# An antibody Fv against a Cellulosimicrobium HPt domain-containing protein

The target was an HPt domain-containing protein from Cellulosimicrobium.

Target sequence: MTADAGGDVGDELDEALTVLRRRARARNAARVDEISRLLGIGPGGAGSASPEAVLAAAALCHAIAGSAGTFGDDETTEEARALERTLRSDDLPSVAPSLRRLRELTGEPGNDASPES

Starting Fv, numbered sequentially along each chain: VH: EVQLVESGGGLVQPGGSLRLSCVASGLTLRNYGSSWVRQAPGKGLEWVSAITAFGGDTYYSDSVKGRFTISRDSSMNTLYLQMDSLRVEDTAVYFCARDIVGFVVNADPFFVGFAYWGQGTLVTVSS VL: QSVVTQPPSVSAAPGQKVTISCSGGSFNFKYGFVSWYQQLPGTAPKLLIYDNDHRPSGIPDRFSGSKSGTSATLDITGLQTGDEADYYCGTDEGPDNNAVFGGGTKLTVL

Here is the predicted structure of the unmutated complex.
């Protein structure tokens, strides 16, 4: 607990955690978009990626898990770790379903629509 | 009462050095991200440098990278900016600012919004 | 160097509404968050809005923010002569997730 003056520390902490969770979720959504781009997976596309791109995607999964884990988002953490393992073991059939689930977990309401770039 | 008080500004020749200090009272700097933001006369705000909570990862704008060093002394609740190899374009009022959200977590540095500002200290770089 | 664009000036009469825009050209603006600051002459900036549309305690609701995928806006209604100031947007969409400010907008209340 910090020694910040003024106000109820419990209320300040709750509001801070709410703001930070929202930002972490948004940043993880951006990471999911980059994973999709690296792997060539998206609307109408079939995945095909260089070994370098696969390693970069795995590193992004690791970052998602660390960030989600920090905020107690266990479901996102578990899915990101599972996708990381899948990418490192070259288990191609599991990649697209896992990535879809991760997108659902990190998305804003209506994330299945075409977001503006 | 929350206060951030900058000091250490002044007149310096190009190539010189200055160290700015920002002493906080009524709030704790260790648990929060803190920044230096500068404003050249008649110009807009420019973010200069930041240090994250706890572990103290540091970030610098490209315009100062390699010349400025941010640091924090949590025991004295003080933020510092060491400015070396100063140039005329570094002339500005330098503000100390702390983010509104008290907890910056180690995986991702976040800049939410600067709610706490000092009144600034003027640095003039002139021959 | 800021890649975040604001109009250099806006004006409106007392009691009217003004909208100040903020747009970024980077990929990260889609997922980024915008804050807004008021700087009265000779003073430090004051936070008006964070997280695109949240007001800190003490900021009246005649200040409101919003963000689309390509731009953010600050709306000020019921303009008062005391609102005459420079207004800045800020975001964490810099190249290294650094804070970046727009160039500022001078509001004149006529």
């Amino acid at each position: 607990m910090t020694a910040d003056a003024g106000g109820d520390v419990g209320d300040e902490l709750d509001e801070a955690l709410t703001v930070l969770r929202r930002r972490a979720r948004a940043r993880n959504a951006a990471r999911v978009d980059e994973i999709s781009r690296l792997l060539g997976i998206g609307p109408g596309g079939a995945g095909s990626a260089s070994p370098e791109a696969v390693l970069a995607a795995a590193a992004l999964c690791h970052a998602i898990a660390g960030s989600a884990g920090t905020f107690g988002d266990d479901e996102t953490t578990e899915e990101a770790r599972a996708l990381e393992r899948t990418l490192r073991s070259d288990d191609l059939p599991s990649v697209a379903p896992s990535l879809r689930r991760l997108r659902e977990l990190t998305g804003e309401p209506g994330n299945d629509a075409s977001p503006e770039s | 009462e929350v206060q951030l008080v900058e000091s250490g500004g002044g007149l310096v020749q190009p190539g010189g050095s200055l160290r700015l200090s920002c002493v906080a009272s009524g709030l704790t700097l260790r648990n929060y991200g803190s920044s230096w933001v500068r404003q050249a006369p008649g110009k807009g705000l420019e973010w200069v440098s930041a240090i994250t909570a706890f572990g103290g990862d540091t970030y610098y704008s490209d315009s100062v990278k390699g010349r400025f060093t941010i640091s924090r002394d949590s025991s004295m609740n003080t933020l510092y900016l060491q400015m070396d190899s100063l140039r005329v374009e570094d002339t500005a009022v330098y503000f100390c600012a702390r983010d509104i959200v008290g907890f910056v977590v180690n995986a991702d540095p976040f800049f939410v919004g600067f709610a706490y500002w000092g009144q600034g200290t003027l640095v003039t770089v002139s021959s | 160097q800021s890649v975040v664009t604001q109009p250099p000036s806006v004006s409106a009469a007392p009691g009217q509404k003004v909208t100040i825009s903020c747009s970024g050209g980077s990929f990260n603006f889609k997922y980024g968050f915008v804050s807004w600051y008021q700087q009265l002459p000779g003073t430090a900036p004051k936070l008006l809005i964070y997280d695109n549309d949240h007001r800190p305690s003490g900021i009246p609701d005649r200040f409101s923010g919003s963000k689309s995928g390509t731009s953010a806006t600050l709306d000020i209604t019921g303009l008062q002569t005391g609102d005459e100031a420079d207004y800045y947007c800020g975001t964490d969409e810099g190249p290294d997730n650094n804070a970046v400010f727009g160039g500022g907008t001078k509001l004149t209340v006529l």

All structures and effects on binding described here were computed, not measured.

## The VL loops and the base of CDR-H3

The framework mutant VL Y50→V was expected to be a weaker binder than the starting design. The tyrosine had only grazed target V19, yet with valine no reliable pose emerged. The ring may have supported nearby loops, but the contacts did not explain the loss.

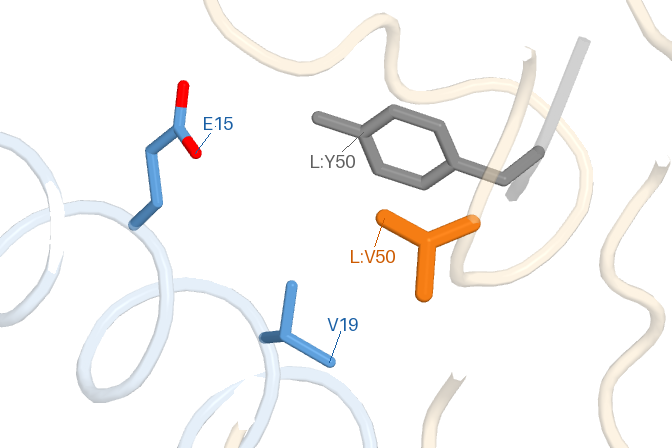
VL Y50→V near target E15 and V19, with the old side chain gray, the new one orange and target residues blue. Only one of the repeated predictions is pictured each time, with dashes for its possible hydrogen bonds; the text counts only contacts that most of the models share.

Together, VH G113→S and VL P95→L were expected to make a far stronger binder. Neither old residue had held the target steadily. In a shifted pose, the serine hydrogen-bonded to target R23, while the leucine packed against target A30, R31 and E34, probably using the nonpolar stems of the charged side chains. VL N97 also gained a hydrogen bond to target R27. The credit could not be divided, and both changes entered the running best.

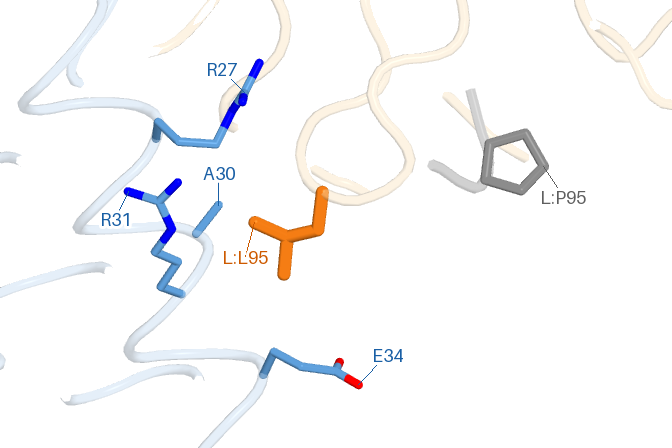
VL P95→L with target R27, A30, R31 and E34, the old binder laid onto the new pose.

With VL H54→Y in CDR-L2, the mutant was expected to bind about as well as the running best. Histidine had brushed target R22, whereas tyrosine packed on it and formed a hydrogen bond. The closer contact brought no clear benefit, and the change was not kept.

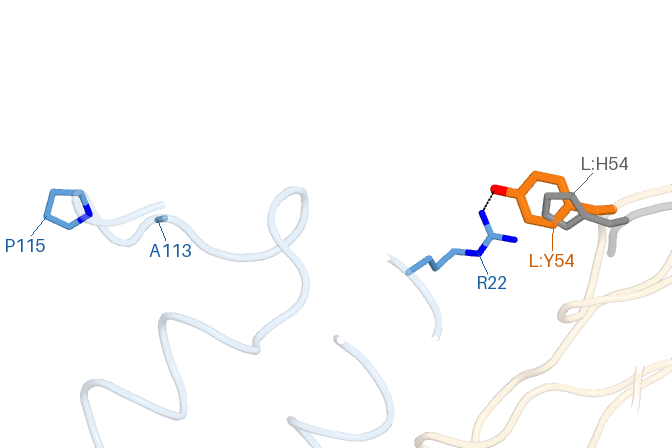
VL H54→Y with target R22, A113 and P115.

Combining VH G102→W with VL F33→E was expected to give a far weaker binder. The tryptophan reached target L13, where glycine had skimmed L20. The glutamate formed a salt bridge with target R22 and still packed on R23, but lost the phenylalanine's contact with A26. The pose moved, and either the added bulk or the missing ring could have been responsible.

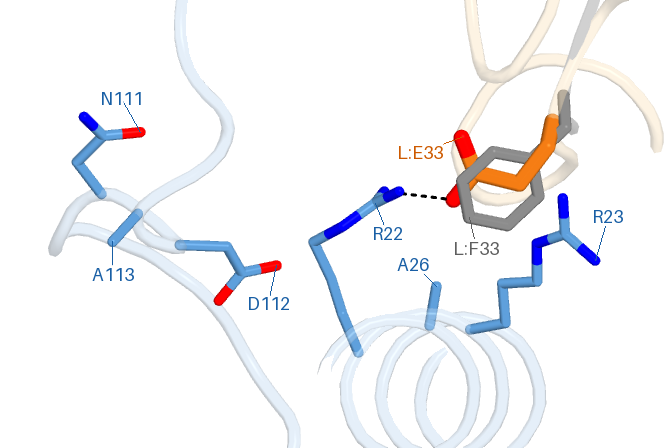
VL F33→E with target R22, R23 and A26.

The CDR-L2 mutant VL D51→Q and D53→F was also expected to be a far weaker binder. VL D51 had formed salt bridges with target R22 and R23, while VL D53 had no steady partner. No dependable pose remained, perhaps because the loop had lost so much negative charge beside the arginines.

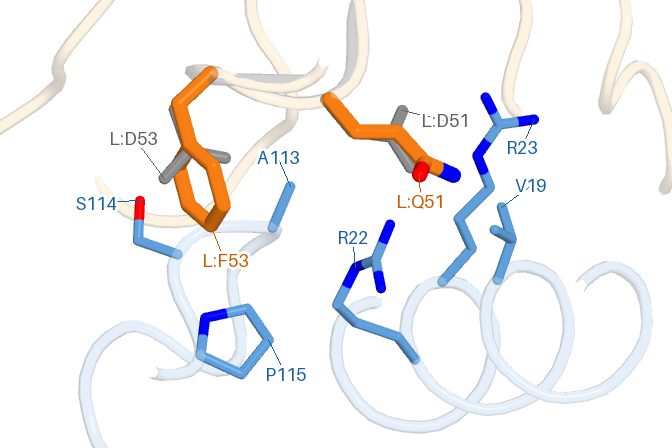
VL D51→Q and D53→F near target R22 and R23, laid onto the earlier design's pose.

For VL F33→M, D51→M, H54→S and D92→E together, the expectation was a far weaker binder. The changes removed the ring and carboxylate facing target R22 and R23, shortened a marginal neighbour of R22, and lengthened the acid paired with R27. The complex could not be placed with confidence, and no single change could be blamed.

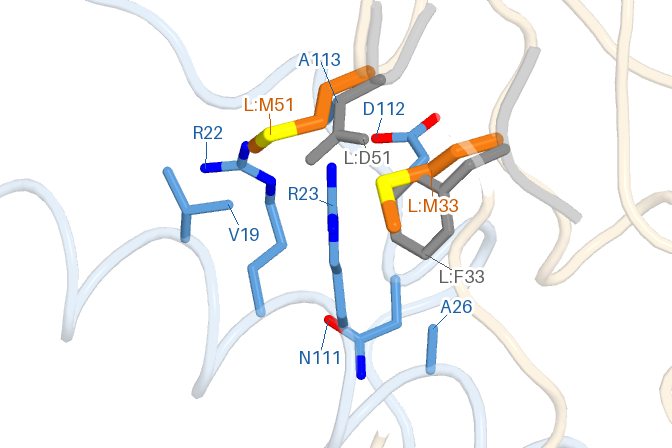
VL D51→M and F33→M near target R22, R23 and A26, laid onto the earlier design's pose.

## CDR-L1 and CDR-L3

VL Y31→F was expected to yield a weaker binder. The tyrosine had lain against target A26, A29, A30 and D33, and hydrogen-bonded to D33. In an altered pose, the phenylalanine lay against target A30, R31, E34 and L60, with a backbone hydrogen bond to R27. Since only a hydroxyl had been removed, that group probably helped hold the loop in register.

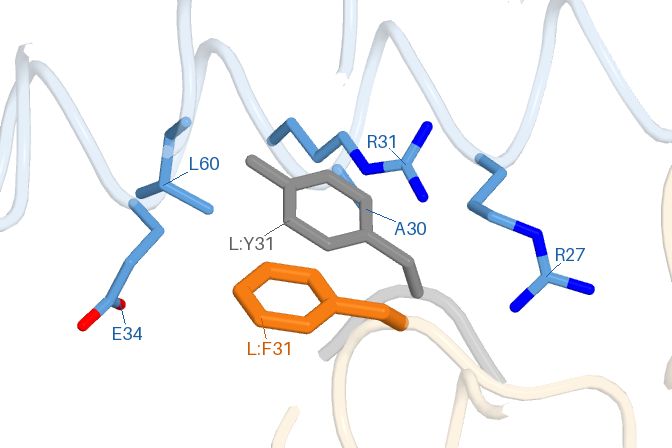
VL Y31→F with target R27, A30, R31, E34 and L60, the old binder laid onto the new pose.

The mutant carrying VL D53→S, D92→Q, G94→A and N97→D was expected to be neither a stronger nor a weaker binder, and was set aside. Target R27 lost its salt bridge to VL D92 and its hydrogen bond to VL N97, but gained a backbone hydrogen bond from the new alanine. The serine only grazed target D112. This side of R27 seemed to accept different polar partners.

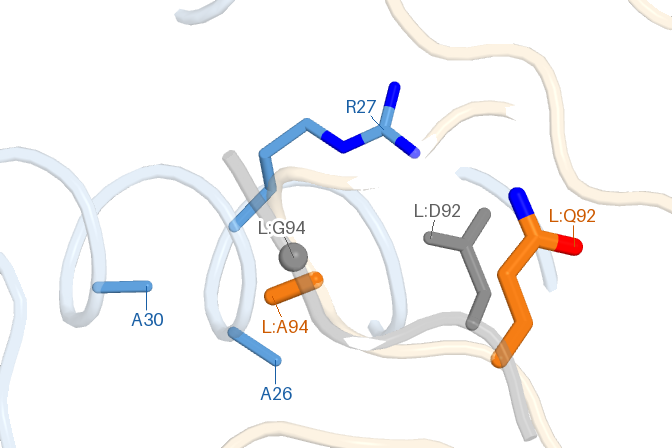
VL G94→A and D92→Q with target A26, R27 and A30.

## CDR-H3 and CDR-L2

VH G102→R and F103→M, with VL D51→G and H54→Y, were expected to produce a stronger binder, and all were carried forward. The methionine packed on target L20, which the phenylalanine had hardly reached, while the arginine only skimmed target L13, A16 and L20. The glycine gave up the salt bridges to target R22 and R23, and the tyrosine found no steady partner. As the pose shifted, VH V104 met target L17 and VH V105 met F71. Better hydrophobic packing may have outweighed the lost polar contacts.

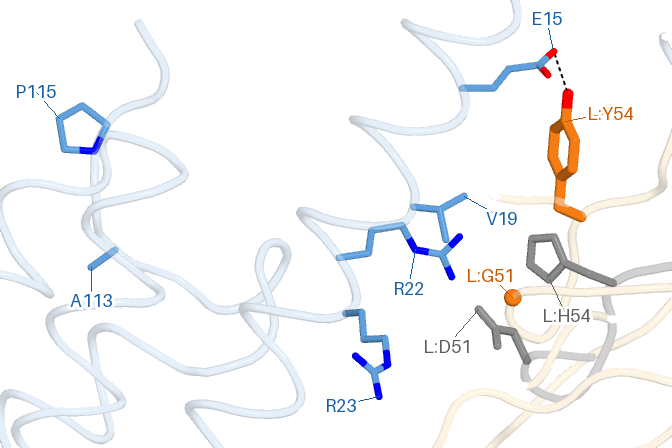
VL H54→Y and D51→G with target V19, R22 and R23.

A mutant with VH G26→A, D108→N and Y116→E plus VL P56→V was expected to be a far weaker binder. Of the old residues, only VH D108 had been firmly engaged, notably through salt bridges to target R27 and R31. No convincing pose was found. Neutralising that aspartate was a plausible cause, though not an isolated one.

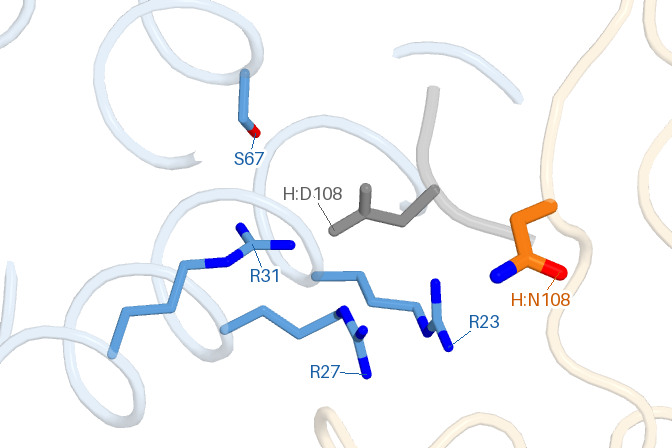
VH D108→N near target R23, R27, R31 and S67, laid onto the earlier design's pose.

The reversion VL G51→D was expected to make a stronger binder, and became the running best. Where glycine had only brushed target R22, aspartate made a backbone hydrogen bond to it and a salt bridge to R23. The pose adjusted, restoring the contacts of VH P109 and F110 with target R27, although VH D108 lost its salt bridge there. An acid evidently suited this basic patch, so the earlier gain had probably come despite the glycine.

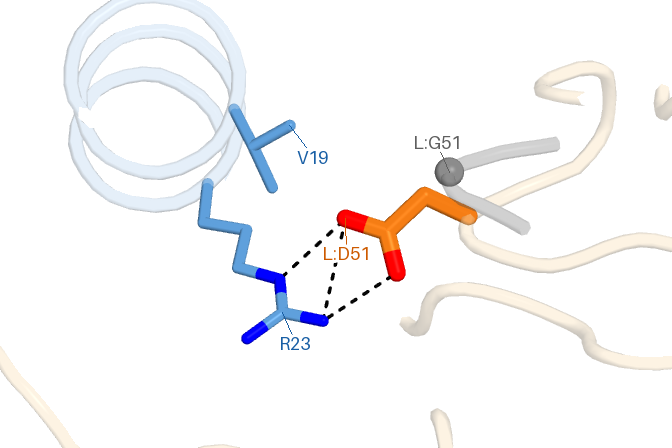
VL G51→D with target V19 and R23.

## CDR-H3 and the flanking VL residues

VH F110→H paired with VL Y31→I was expected to be a far weaker binder. Histidine kept the phenylalanine's packing on target R23 but not on R27. In a displaced pose, isoleucine contacted target R27 and A30 and lost the hydrogen bond to D33. This echoed the phenylalanine at VL 31, though the histidine may have contributed.

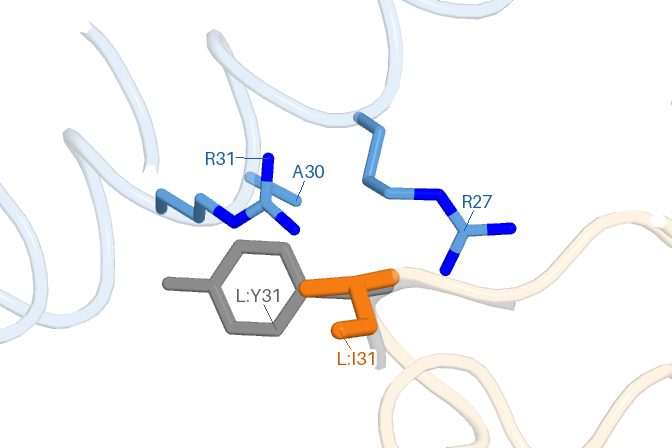
VL Y31→I with target R27, A30 and R31, the old binder laid onto the new pose.

With VH I100→L and S113→E, the mutant was expected to be a far weaker binder. The isoleucine had made no steady contact, whereas the serine had hydrogen-bonded to target R23. Glutamate might have complemented that arginine, but no reliable pose emerged, possibly because the longer side chain did not fit.

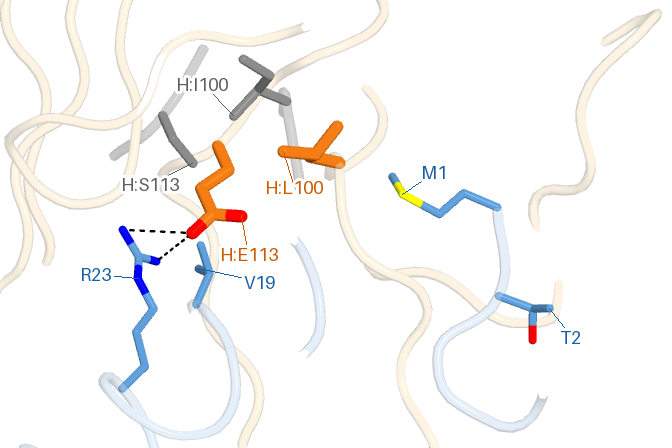
VH S113→E and I100→L with target M1, T2, V19 and R23.

A far weaker binder was also expected from VH R98→L, D99→W and S113→D with VL D53→W. Neither new residue at the start of CDR-H3 engaged the target. The new aspartate did form a salt bridge with target R23, but the VL tryptophan traded a salt bridge with target R22 for packing on S114 and P115. The pose shifted, and VL K30 lost target D33. The bulky residues may have disturbed the loops.

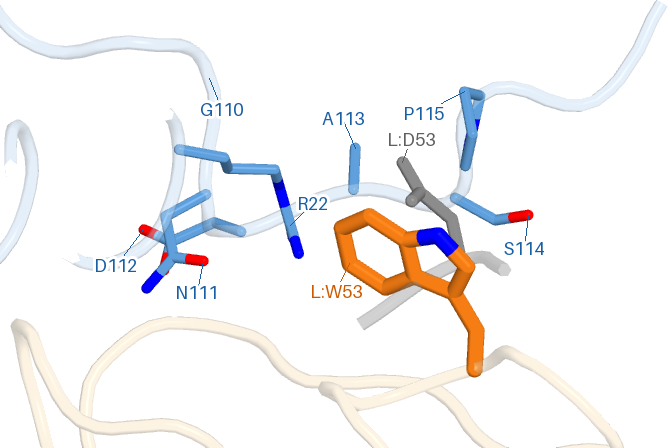
VL D53→W with target R22, S114 and P115.

VH V104→Y, A107→V and D108→L, together with VL Y50→L, were expected to give a far weaker binder. The new tyrosine kept target L13 and L17 but lost A16, the valine met target T70 instead of F71, and the VL leucine only grazed target R23. The leucine at VH 108 packed on target L20, R23, A24 and F71, which apparently did not make up for losses that included the salt bridge to R31.

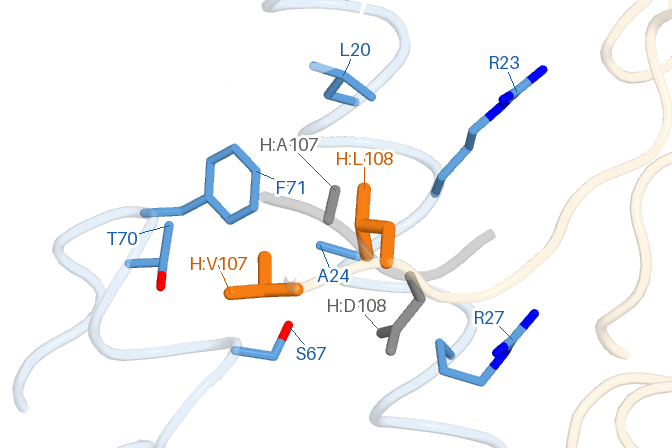
VH D108→L and A107→V with target L20, R23, A24, R27, T70 and F71.

The combination of VH D108→N and VL F27→I was likewise expected to be a far weaker binder. The aspartate had engaged target R27 and R31, and the phenylalanine had packed on target A30 and D33. Neither replacement held a steady contact. Every mutant lacking VH D108 had fared poorly, suggesting that its charge mattered, although each carried other changes.

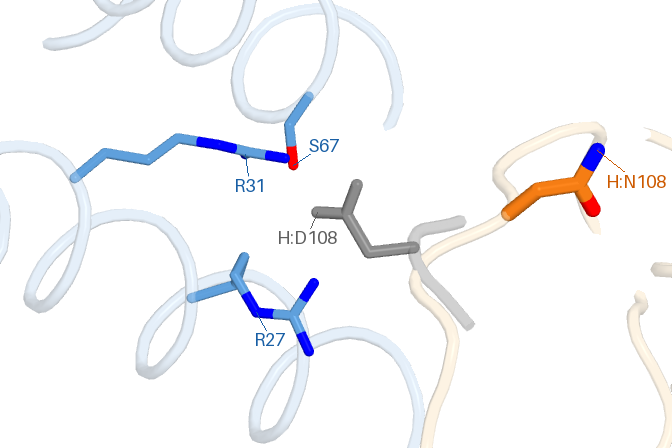
VH D108→N with target R27, R31 and S67.

On its own, VH I100→L was expected to leave the Fv about as strong a binder, and was not kept. Isoleucine had no steady partner, and leucine merely brushed target M1 and T2. That tolerance pointed to VH S113→E as the likely problem when the two had been combined.

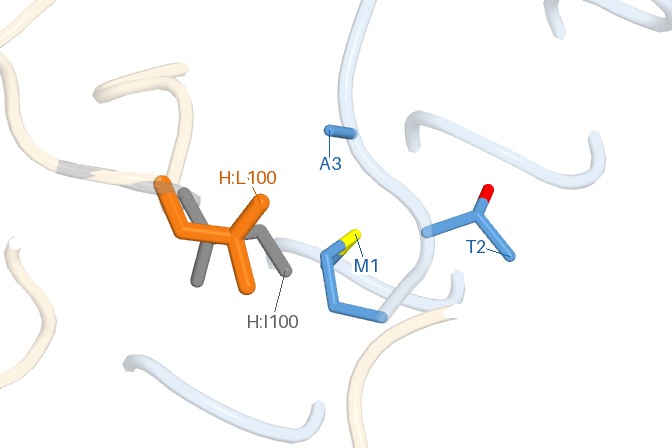
VH I100→L with target M1, T2 and A3.

## The whole interface

The best design was the one produced by the VL G51→D reversion. It differed from the start by VH G102→R, F103→M and G113→S and VL H54→Y and P95→L. It was expected to be a far stronger binder than the starting Fv, and its interface was predicted with confidence.

Final Fv: VH: EVQLVESGGGLVQPGGSLRLSCVASGLTLRNYGSSWVRQAPGKGLEWVSAITAFGGDTYYSDSVKGRFTISRDSSMNTLYLQMDSLRVEDTAVYFCARDIVRMVVNADPFFVSFAYWGQGTLVTVSS VL: QSVVTQPPSVSAAPGQKVTISCSGGSFNFKYGFVSWYQQLPGTAPKLLIYDNDYRPSGIPDRFSGSKSGTSATLDITGLQTGDEADYYCGTDEGLDNNAVFGGGTKLTVL

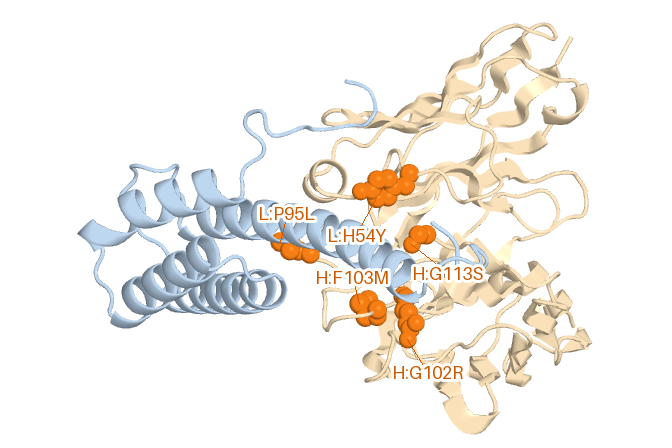
The final complex, with the target pale blue, the binder pale orange and side chains that differ from the start as orange spheres.

The predictions favored nonpolar side chains at VH V101, M103, V104, V105 and A107, covering target L13, A16, L17, V19, L20, T70 and F71. Against target R22, R23, R27 and R31, they favored acids at VL D51 and VH D108, rings at VL F33 and VH F110, and a small hydrogen-bonding serine at VH 113. Farther along the helix, around target A30, D33 and E34, they favored VL Y31 with its hydroxyl, a ring at VL F27, a positive charge at VL K30 and leucine at VL 95.

The clearest changes to avoid, each predicted to weaken binding on its own, were removing the VL Y31 hydroxyl, shrinking VL Y50 to valine and having glycine in place of VL D51. Combined mutants also argued, less directly, against neutralising VH D108, putting an acid at VH 113 or replacing the aromatic rings that lay on the target helix.